# Mutations in a minibinder modelled against a STAS/SEC14 domain-containing protein

The target was a STAS/SEC14 domain-containing protein from Gammaproteobacteria, possibly a single domain of it. The site comprised hydrophobic and acidic helical surfaces together with the C-terminal loop. All structures and binding effects described here were computed, and none was tested experimentally.

Target sequence: MPTVQIKAQLSFDELQNVVKQFNSSDLERFALFVYQIHAQRKAPSLPRRESELVMKINQKLPSEIQVAYDNLIAKRQTETLNSKECQELLDFTEKVEQFEAKRIEAMTELGGLRQISLTQLMNDLGIKSPAYV

Starting 90-residue minibinder: MSKLEELQRLAEEGDAEGAFRLIREVLDRIEFSATIPEEDEEFLRFALDWLPDYLDNNTVGLEEARSYYVRVYRLLANLGGRTDFLPPPQ

This is the structural model for those sequences.
């Protein structure tokens, strides 16, 4: 696919629409490039790989997923879920689990680079064990 | 004969496949229960300590171990009123 040349100011939404038209290969390359720039700005003196891992570790769930999950958990705790909401909780739980498993994978790799355990890394990052609640 | 004693034995023996099966069985039973019996909570707390150690010291079954760790962590965090696994960056 040919490269589009743009010399006008673009809003963020307009830029997003351009990015959506990238083929799969270019989209993947662009995502990696964005991660690199973010990591460099957050911690420009860190080795590139550690910066990439810090970015993965600091990713957040989309706010809409987090809000829906929080609401369903609150209903779960008060036993007010209906059967449809129970299915929704299962679906959102799967998304949350997949997301957090990727963060754990990145933390384990970063711990390896820093020669510390996963638990020690989580403590260093301020991620408290549930026993602290 | 408790589930906790069985998990401890499997972990000491290095039987990861057996330990994962037992953890999955307990998780599947309690995942959406309103309450978690004290014995299941003790089981989950042992698993919470064991799974990150497994992830640090092994090269096989890591995707499965991470999935179980996230599930165990989340259930215990939910008991304490938390719905996030990791705090957001501040």

Each design was made from, and compared with, the best design so far, termed the reference. Residues belong to the binder unless identified as the target's.

## Design 1: P52N, Y69L, R74H, P89E

P52 lay against target L118, Y69 against target I104 and M122, and P89 against target N58, while R74 formed a salt bridge with target E97. Introduced into the reference, these mutations produced a large loss in predicted binding. No reliable complex emerged. Losing the aromatic ring or the salt bridge may have contributed, but neither change was isolated.

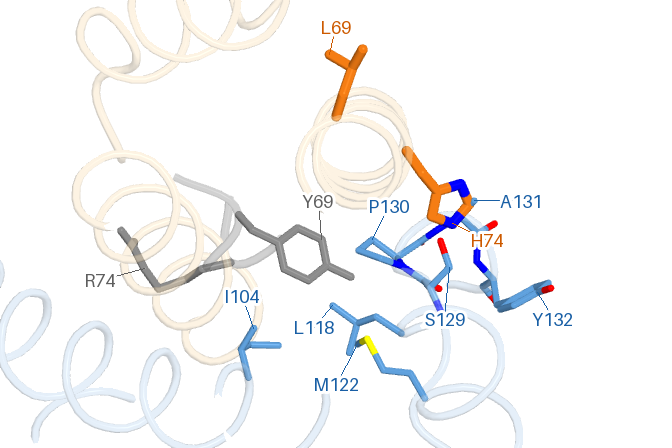
R74H and Y69L overlaid on the reference pose near target I104, M122 and P130, with old side chains gray, new ones orange and target residues blue. The close-ups each come from a single predicted structure, whose polar contacts are dashed; a bond that most other predictions lack is treated as absent in the text.

## Design 2: S33T, L48M, R71K, L76A

S33 grazed target R76, L48 and L76 rested on target P130, and R71 met target E97. Predicted affinity was roughly retained, and the reference was kept. M48 and A76 still contacted target P130, T33 remained peripheral, and K71 formed a salt bridge with target E97, while L86 lost contact with target M107. Preserving each position's general chemistry probably explained the tolerance.

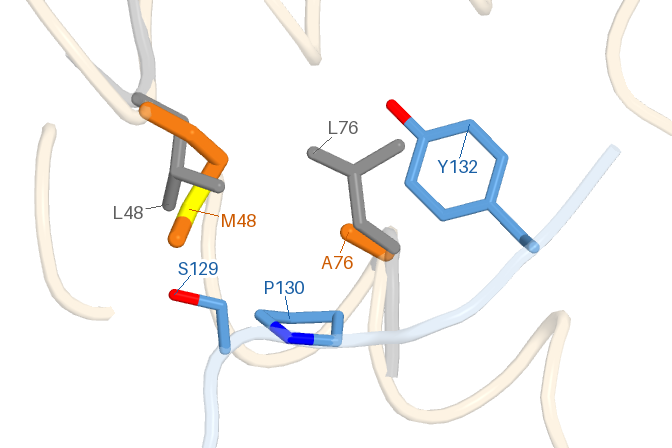
L76A and L48M beside target S129, P130 and Y132.

## Design 3: F32S, S33A, R66N, V70Y

F32 contacted target L89 and L90, and S33 skimmed target R76. On helix 4, R66 contacted target I104 and E105, and V70 sat against target E97, E100 and A101. The computed verdict was strongly destabilizing for binding. The binder could not be placed with confidence. Lost packing, lost charge and crowding by tyrosine were all plausible causes.

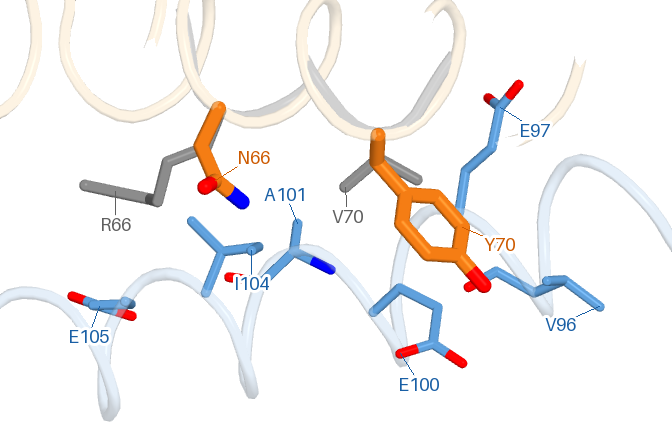
V70Y and R66N overlaid on the reference pose near target E97, E100, A101, I104 and E105.

## Design 4: R66E

R66 lay across target I104 and formed a salt bridge with target E105. The binder with R66E was expected to bind far less avidly than the reference. Its pose was uncertain, but reversing the charge probably turned attraction to target E105 into repulsion.

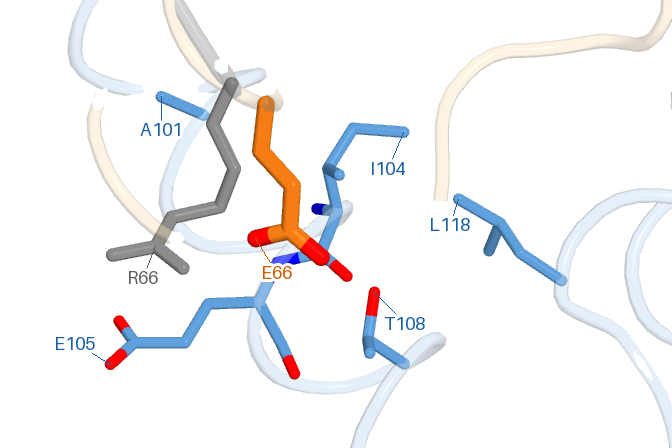
R66E overlaid on the reference pose near target I104, E105 and T108.

## Design 5: V70R

V70 occupied the surface formed by target E97, E100 and A101. Introducing V70R produced a large loss in modelled binding. R70 formed a salt bridge with target E97 and contacted target E100, A101 and I104, but R66 lost its bridge to target E105. The long, charged side chain may have disturbed the fit of helix 4 by more than its new ion pair could repay.

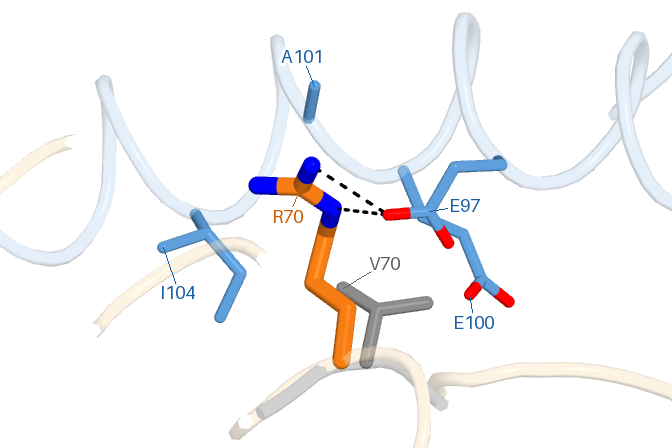
V70R among target E97, E100, A101 and I104.

## Design 6: S33A, Y73F, L86F, P87A

Y73 hydrogen-bonded to the backbone of target K128 and rested on target P130, while L86 contacted target R103, M107 and I127. S33 only brushed target R76, as P87 did target R103 and I127. Predicted affinity improved, and this design became the reference.

F86 packed against target E100, I104 and M122, and its backbone hydrogen-bonded to target R103. F73 gave up the hydrogen bond but contacted target S129 and P130, and both alanines remained marginal. Elsewhere, E41 gained a hydrogen bond to the backbone of target V133, N78 gained one to target Y69, and A77 reached target P130. Better hydrophobic burial was a possible cause, although this design alone could not assign credit to any one mutation.

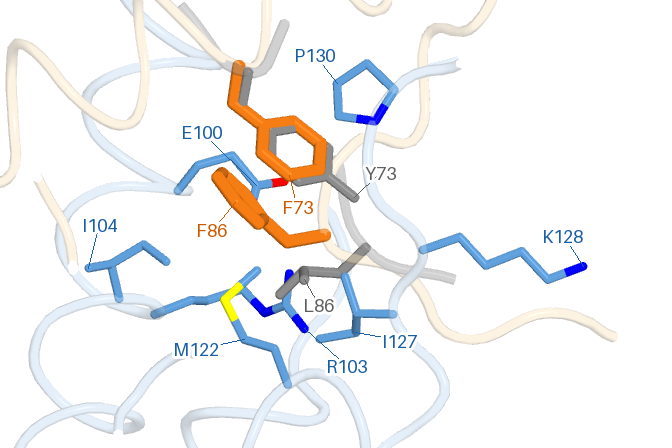
L86F and Y73F with target E100, R103, I104, M122, K128 and P130.

## Design 7: V70A

In the new reference, V70 still sat against target E97, E100 and A101. V70A was computed to be strongly destabilizing for binding. No dependable pose was obtained, and alanine was probably too small to maintain the packing between the helices.

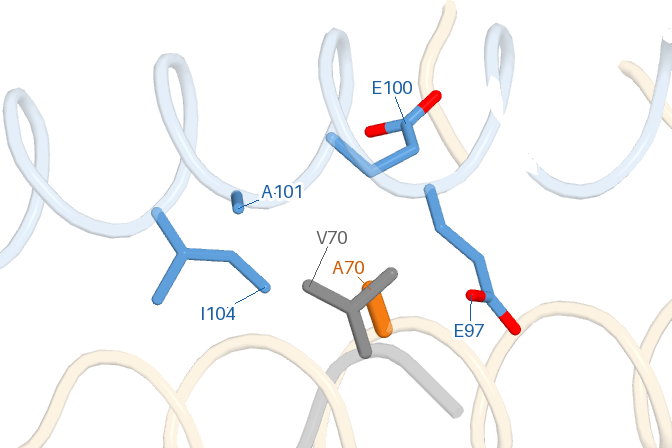
V70A beside target E97, E100, A101 and I104.

## Design 8: D49E

D49, on helix 3, had no persistent contact with the target. The binder with D49E was expected to bind about as avidly as the reference, which was kept. E49 likewise made no lasting contact, consistent with a conservative change outside the interface.

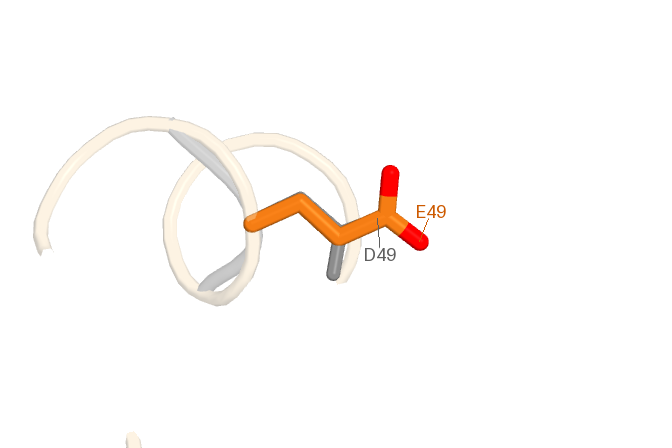
D49E, with no target residue close enough to be drawn.

## Design 9: F86L

F86, in the binder's C-terminal loop, contacted target E100, R103, I104 and M122. Restoring the original leucine produced a large loss in predicted binding. The complex was no longer well defined. This reversion suggested that the ring anchored the loop, though the dependence may have been specific to this background, since the starting design had docked with leucine.

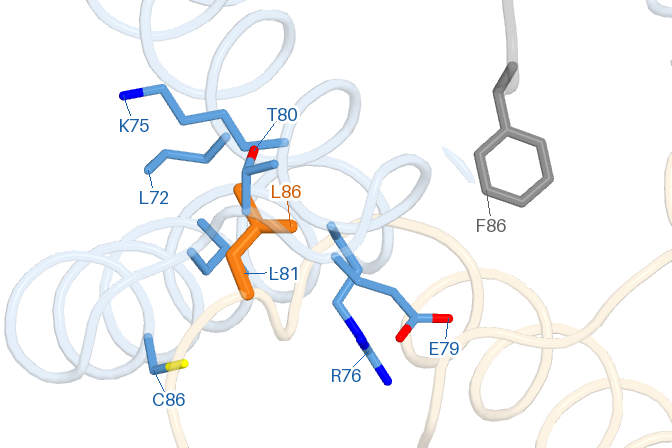
F86L overlaid on the reference pose, with target L72, K75, R76 and E79 drawn.

## Design 10: P89V

P89, near the binder's C-terminus, now rested on target G126. With P89V, predicted affinity was essentially retained, and the reference stood. V89 kept that contact and added a backbone-to-backbone hydrogen bond with target L125, while the F32 backbone lost its bond to target R76. These changes may have offset each other.

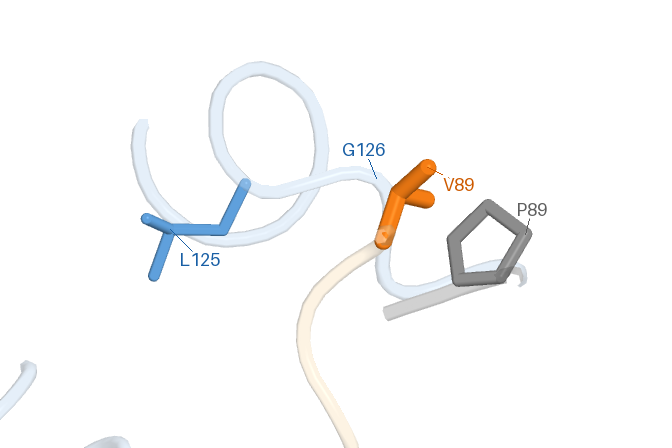
P89V near target L125 and G126, with the old binder overlaid on the new pose.

## Design 11: F86M

The F86 ring lay against target E100, I104 and M122. The computed verdict on F86M was strongly destabilizing for binding. New contacts could not be assigned reliably. Hydrophobicity alone appeared insufficient, as flexible methionine lacks the broad, rigid face of phenylalanine.

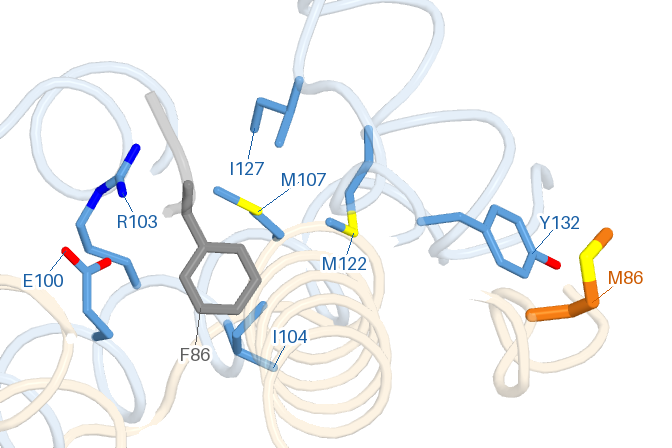
F86M overlaid on the reference pose near target E100, R103, I104 and M122.

## Design 12: L48F, R66E, R71E, N78L

L48 contacted target P130, R66 paired with target E105, and R71 met target E97. N78 hydrogen-bonded to target Y69 and touched target I73. This binder was expected to bind far less avidly than the reference. Its placement was unresolved. R66E had been damaging alone in design 4, and another glutamate facing the acidic helix may have added repulsion, though the individual effects could not be separated.

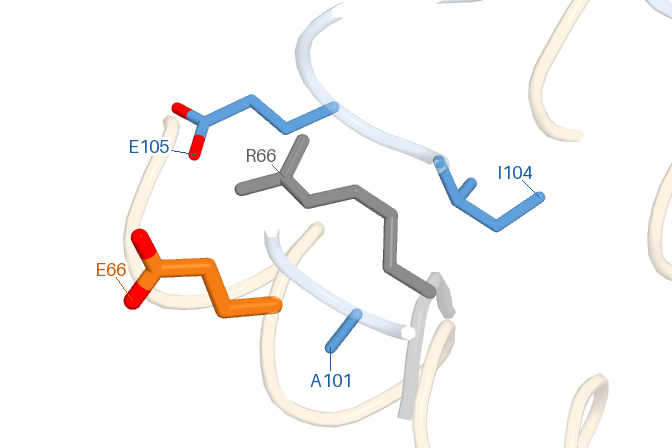
R66E overlaid on the reference pose near target A101, I104 and E105.

## Design 13: F32W, A33Q, E41V, V70I

F32 contacted target L89, L90 and T93, and its backbone bonded to target R76, which A33 grazed. E41 hydrogen-bonded to the backbone of target V133, and V70 met target E97, E100 and A101. Together, the mutations produced almost no net change in predicted binding and were not carried forward.

W32 kept the packing without the hydrogen bond, Q33 and V41 made no stable contacts, and I70 additionally reached target I104. F86 gained contact with target M107, and P88 with target I57 and I127. R45 lost its bonds to the backbone of target P130 and A131, and R71 left target E97. Gains may have balanced losses, with isoleucine apparently similar enough to valine to fit.

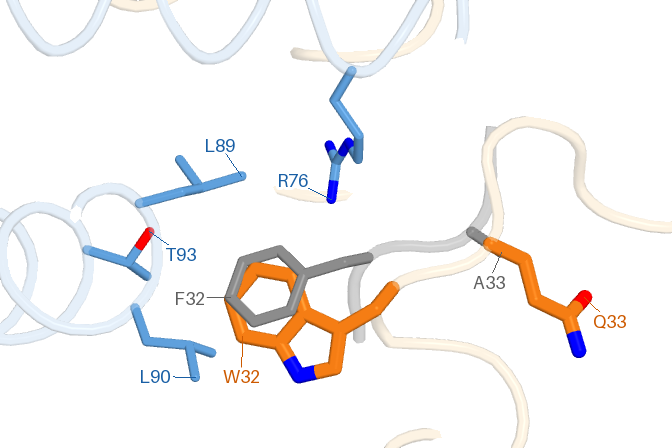
F32W and A33Q beside target R76, L89, L90 and T93.

## Design 14: A34L, E41Q, L76V, F85M

A34 lightly touched target R76, Q77 and E79, E41 bonded to target V133, and L76 rested on target P130. F85 contacted target Y69, V96 and E100. Predicted affinity diminished sharply. No trustworthy pose was found. Because positions 41 and 76 had tolerated other substitutions, loss of the F85 ring or added bulk at position 34 seemed likelier causes, but neither was tested alone.

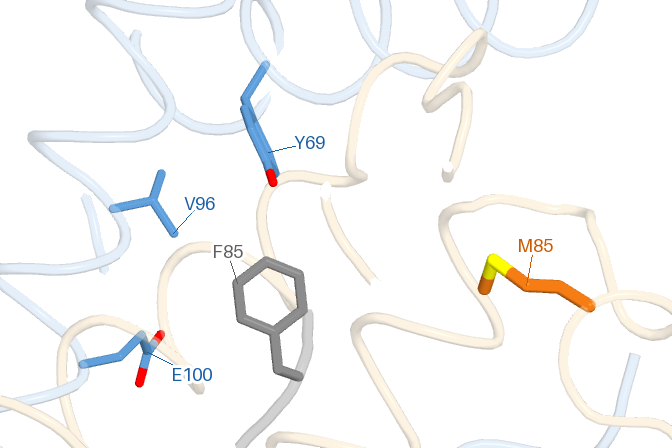
F85M overlaid on the reference pose near target Y69, V96 and E100.

## Design 15: G80F

G80, late in helix 4, made only glancing contact with target V133. G80F was modelled as strongly destabilizing for binding. The binder adopted no clear pose, and so slight an original contact did not explain the loss. A bulky side chain may have disturbed the path into the binder's C-terminal loop.

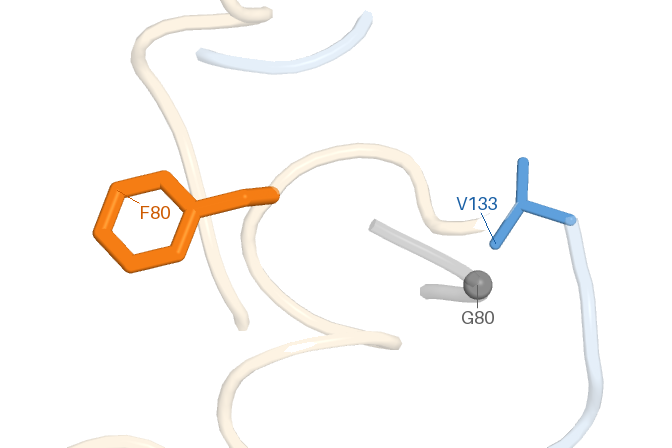
G80F overlaid on the reference pose near target V133.

## Design 16: P88I

P88, in the C-terminal loop, only skimmed target L125, G126 and I127. The binder with P88I was expected to bind more avidly than the reference, and replaced it. I88 packed against target I57, L125 and I127. F73 gained contact with target M122 and R82 with target K128, while A77 left target P130. The branched side chain probably filled a hydrophobic patch that proline had scarcely reached.

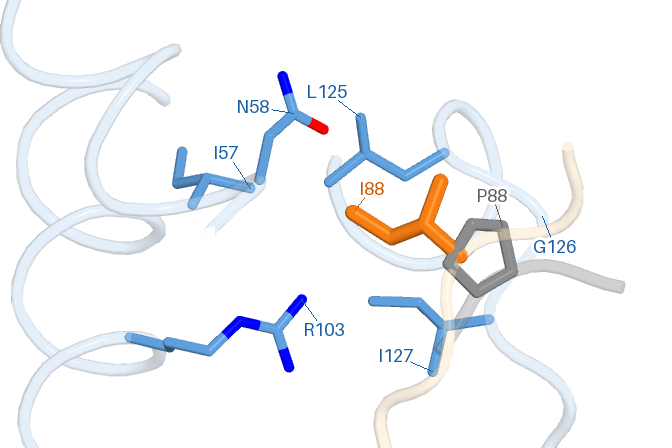
P88I among target I57, L125, G126 and I127.

## Design 17: G80Q

In this reference, G80 had no consistent contact with the target. Introducing G80Q produced a large loss in predicted binding. No convincing complex formed, and the contacts offered no explanation. The shared outcome of polar and aromatic replacements suggested a need for glycine's small size or backbone freedom.

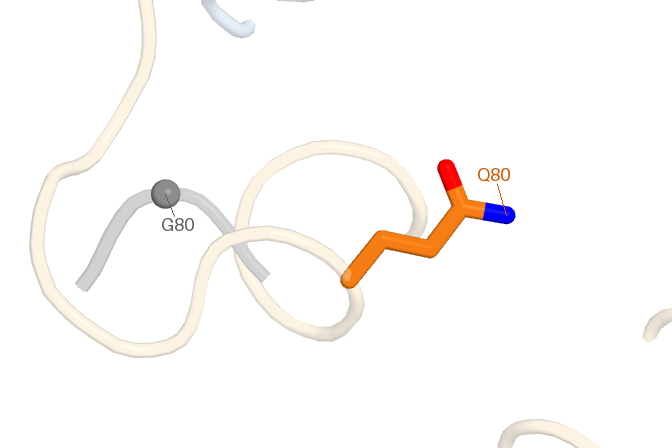
G80Q overlaid on the reference pose, with no target residue close enough to be drawn.

## Design 18: V72A

V72 lay on helix 4 without steadily engaging the target. With V72A, computed affinity was approximately retained, and the reference was kept. A72 also stayed off the interface. E31 gained a backbone hydrogen bond to target R76 and moved away from the like charge of target E97, and D56 gained packing against target L118. F32 lost contact with target L89, and F73 with target M122. These indirect shifts apparently cancelled.

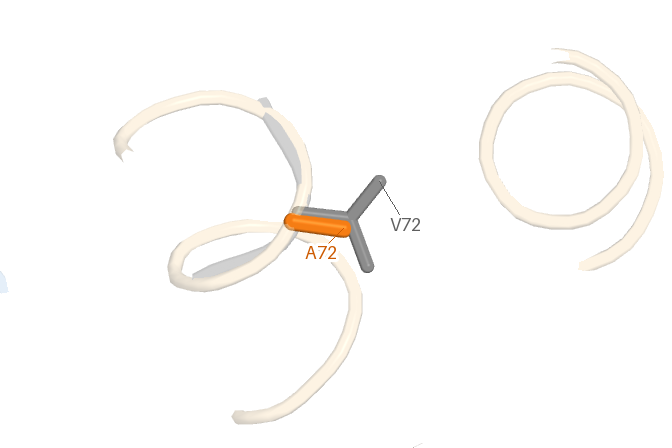
V72A, with no target residue near enough to be shown.

## Design 19: F86D

F86 still covered target E100, I104 and M122, with its backbone bonded to target R103. The predicted verdict on F86D was strongly destabilizing for binding. The pose was indeterminate. Like leucine and methionine, aspartate removed the ring, and it probably also placed a negative charge near target E100 on a partly hydrophobic surface.

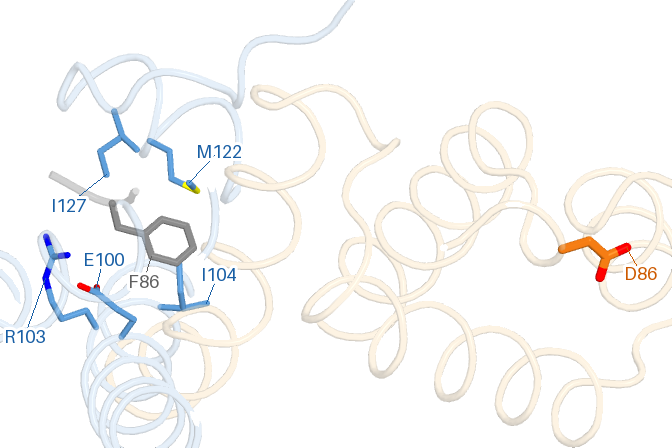
F86D overlaid on the reference pose near target E100, R103, I104, M122 and I127.

## The final design and the preferences of the target

Design 16 was the best overall. It carried S33A, Y73F, L86F, P87A and P88I, and was predicted to bind better than the starting design, through a confidently modelled interface.

Final sequence: MSKLEELQRLAEEGDAEGAFRLIREVLDRIEFAATIPEEDEEFLRFALDWLPDYLDNNTVGLEEARSYYVRVFRLLANLGGRTDFFAIPQ

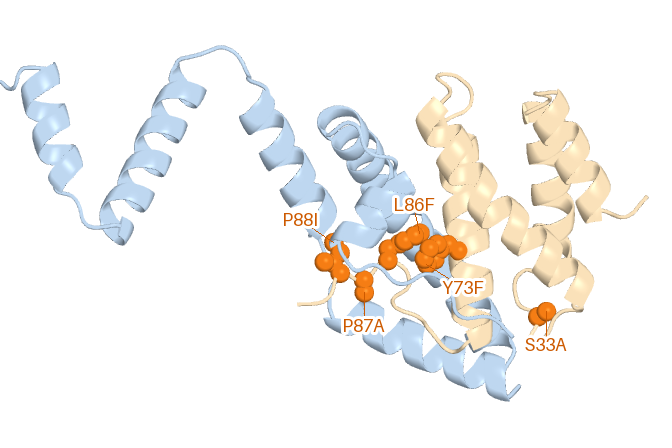
The whole final complex, with the target pale blue, the binder pale orange and the side chains that differ from the start as orange spheres.

Along the target's acidic helix, the predictions favored positive charge and a close fit from binder helix 4. R66 paired with target E105 and R74 with target E97, although only R66 was mutated alone. Between them, position 70 suited a medium-sized, branched hydrophobic side chain, either valine or, in one combined design, isoleucine.

In the binder's C-terminal loop, the predictions favored phenylalanine at position 86, against target I104 and M122, and isoleucine at position 88, against target I57, L125 and I127. Aromatic residues at positions 32, 73 and 85 and nonpolar residues at 48 and 76 supplied further packing, though their separate contributions were not established. Positions 49, 72 and 89 tolerated the substitutions tried, without clear benefit.

The models argued against acidic residues facing the target's glutamates, alanine or arginine at position 70, removal of the ring at position 86, and replacement of G80 by larger residues. An added salt bridge or hydrogen bond did not guarantee better predicted binding, whereas both improvements were accompanied by new hydrophobic packing from the binder's C-terminal loop.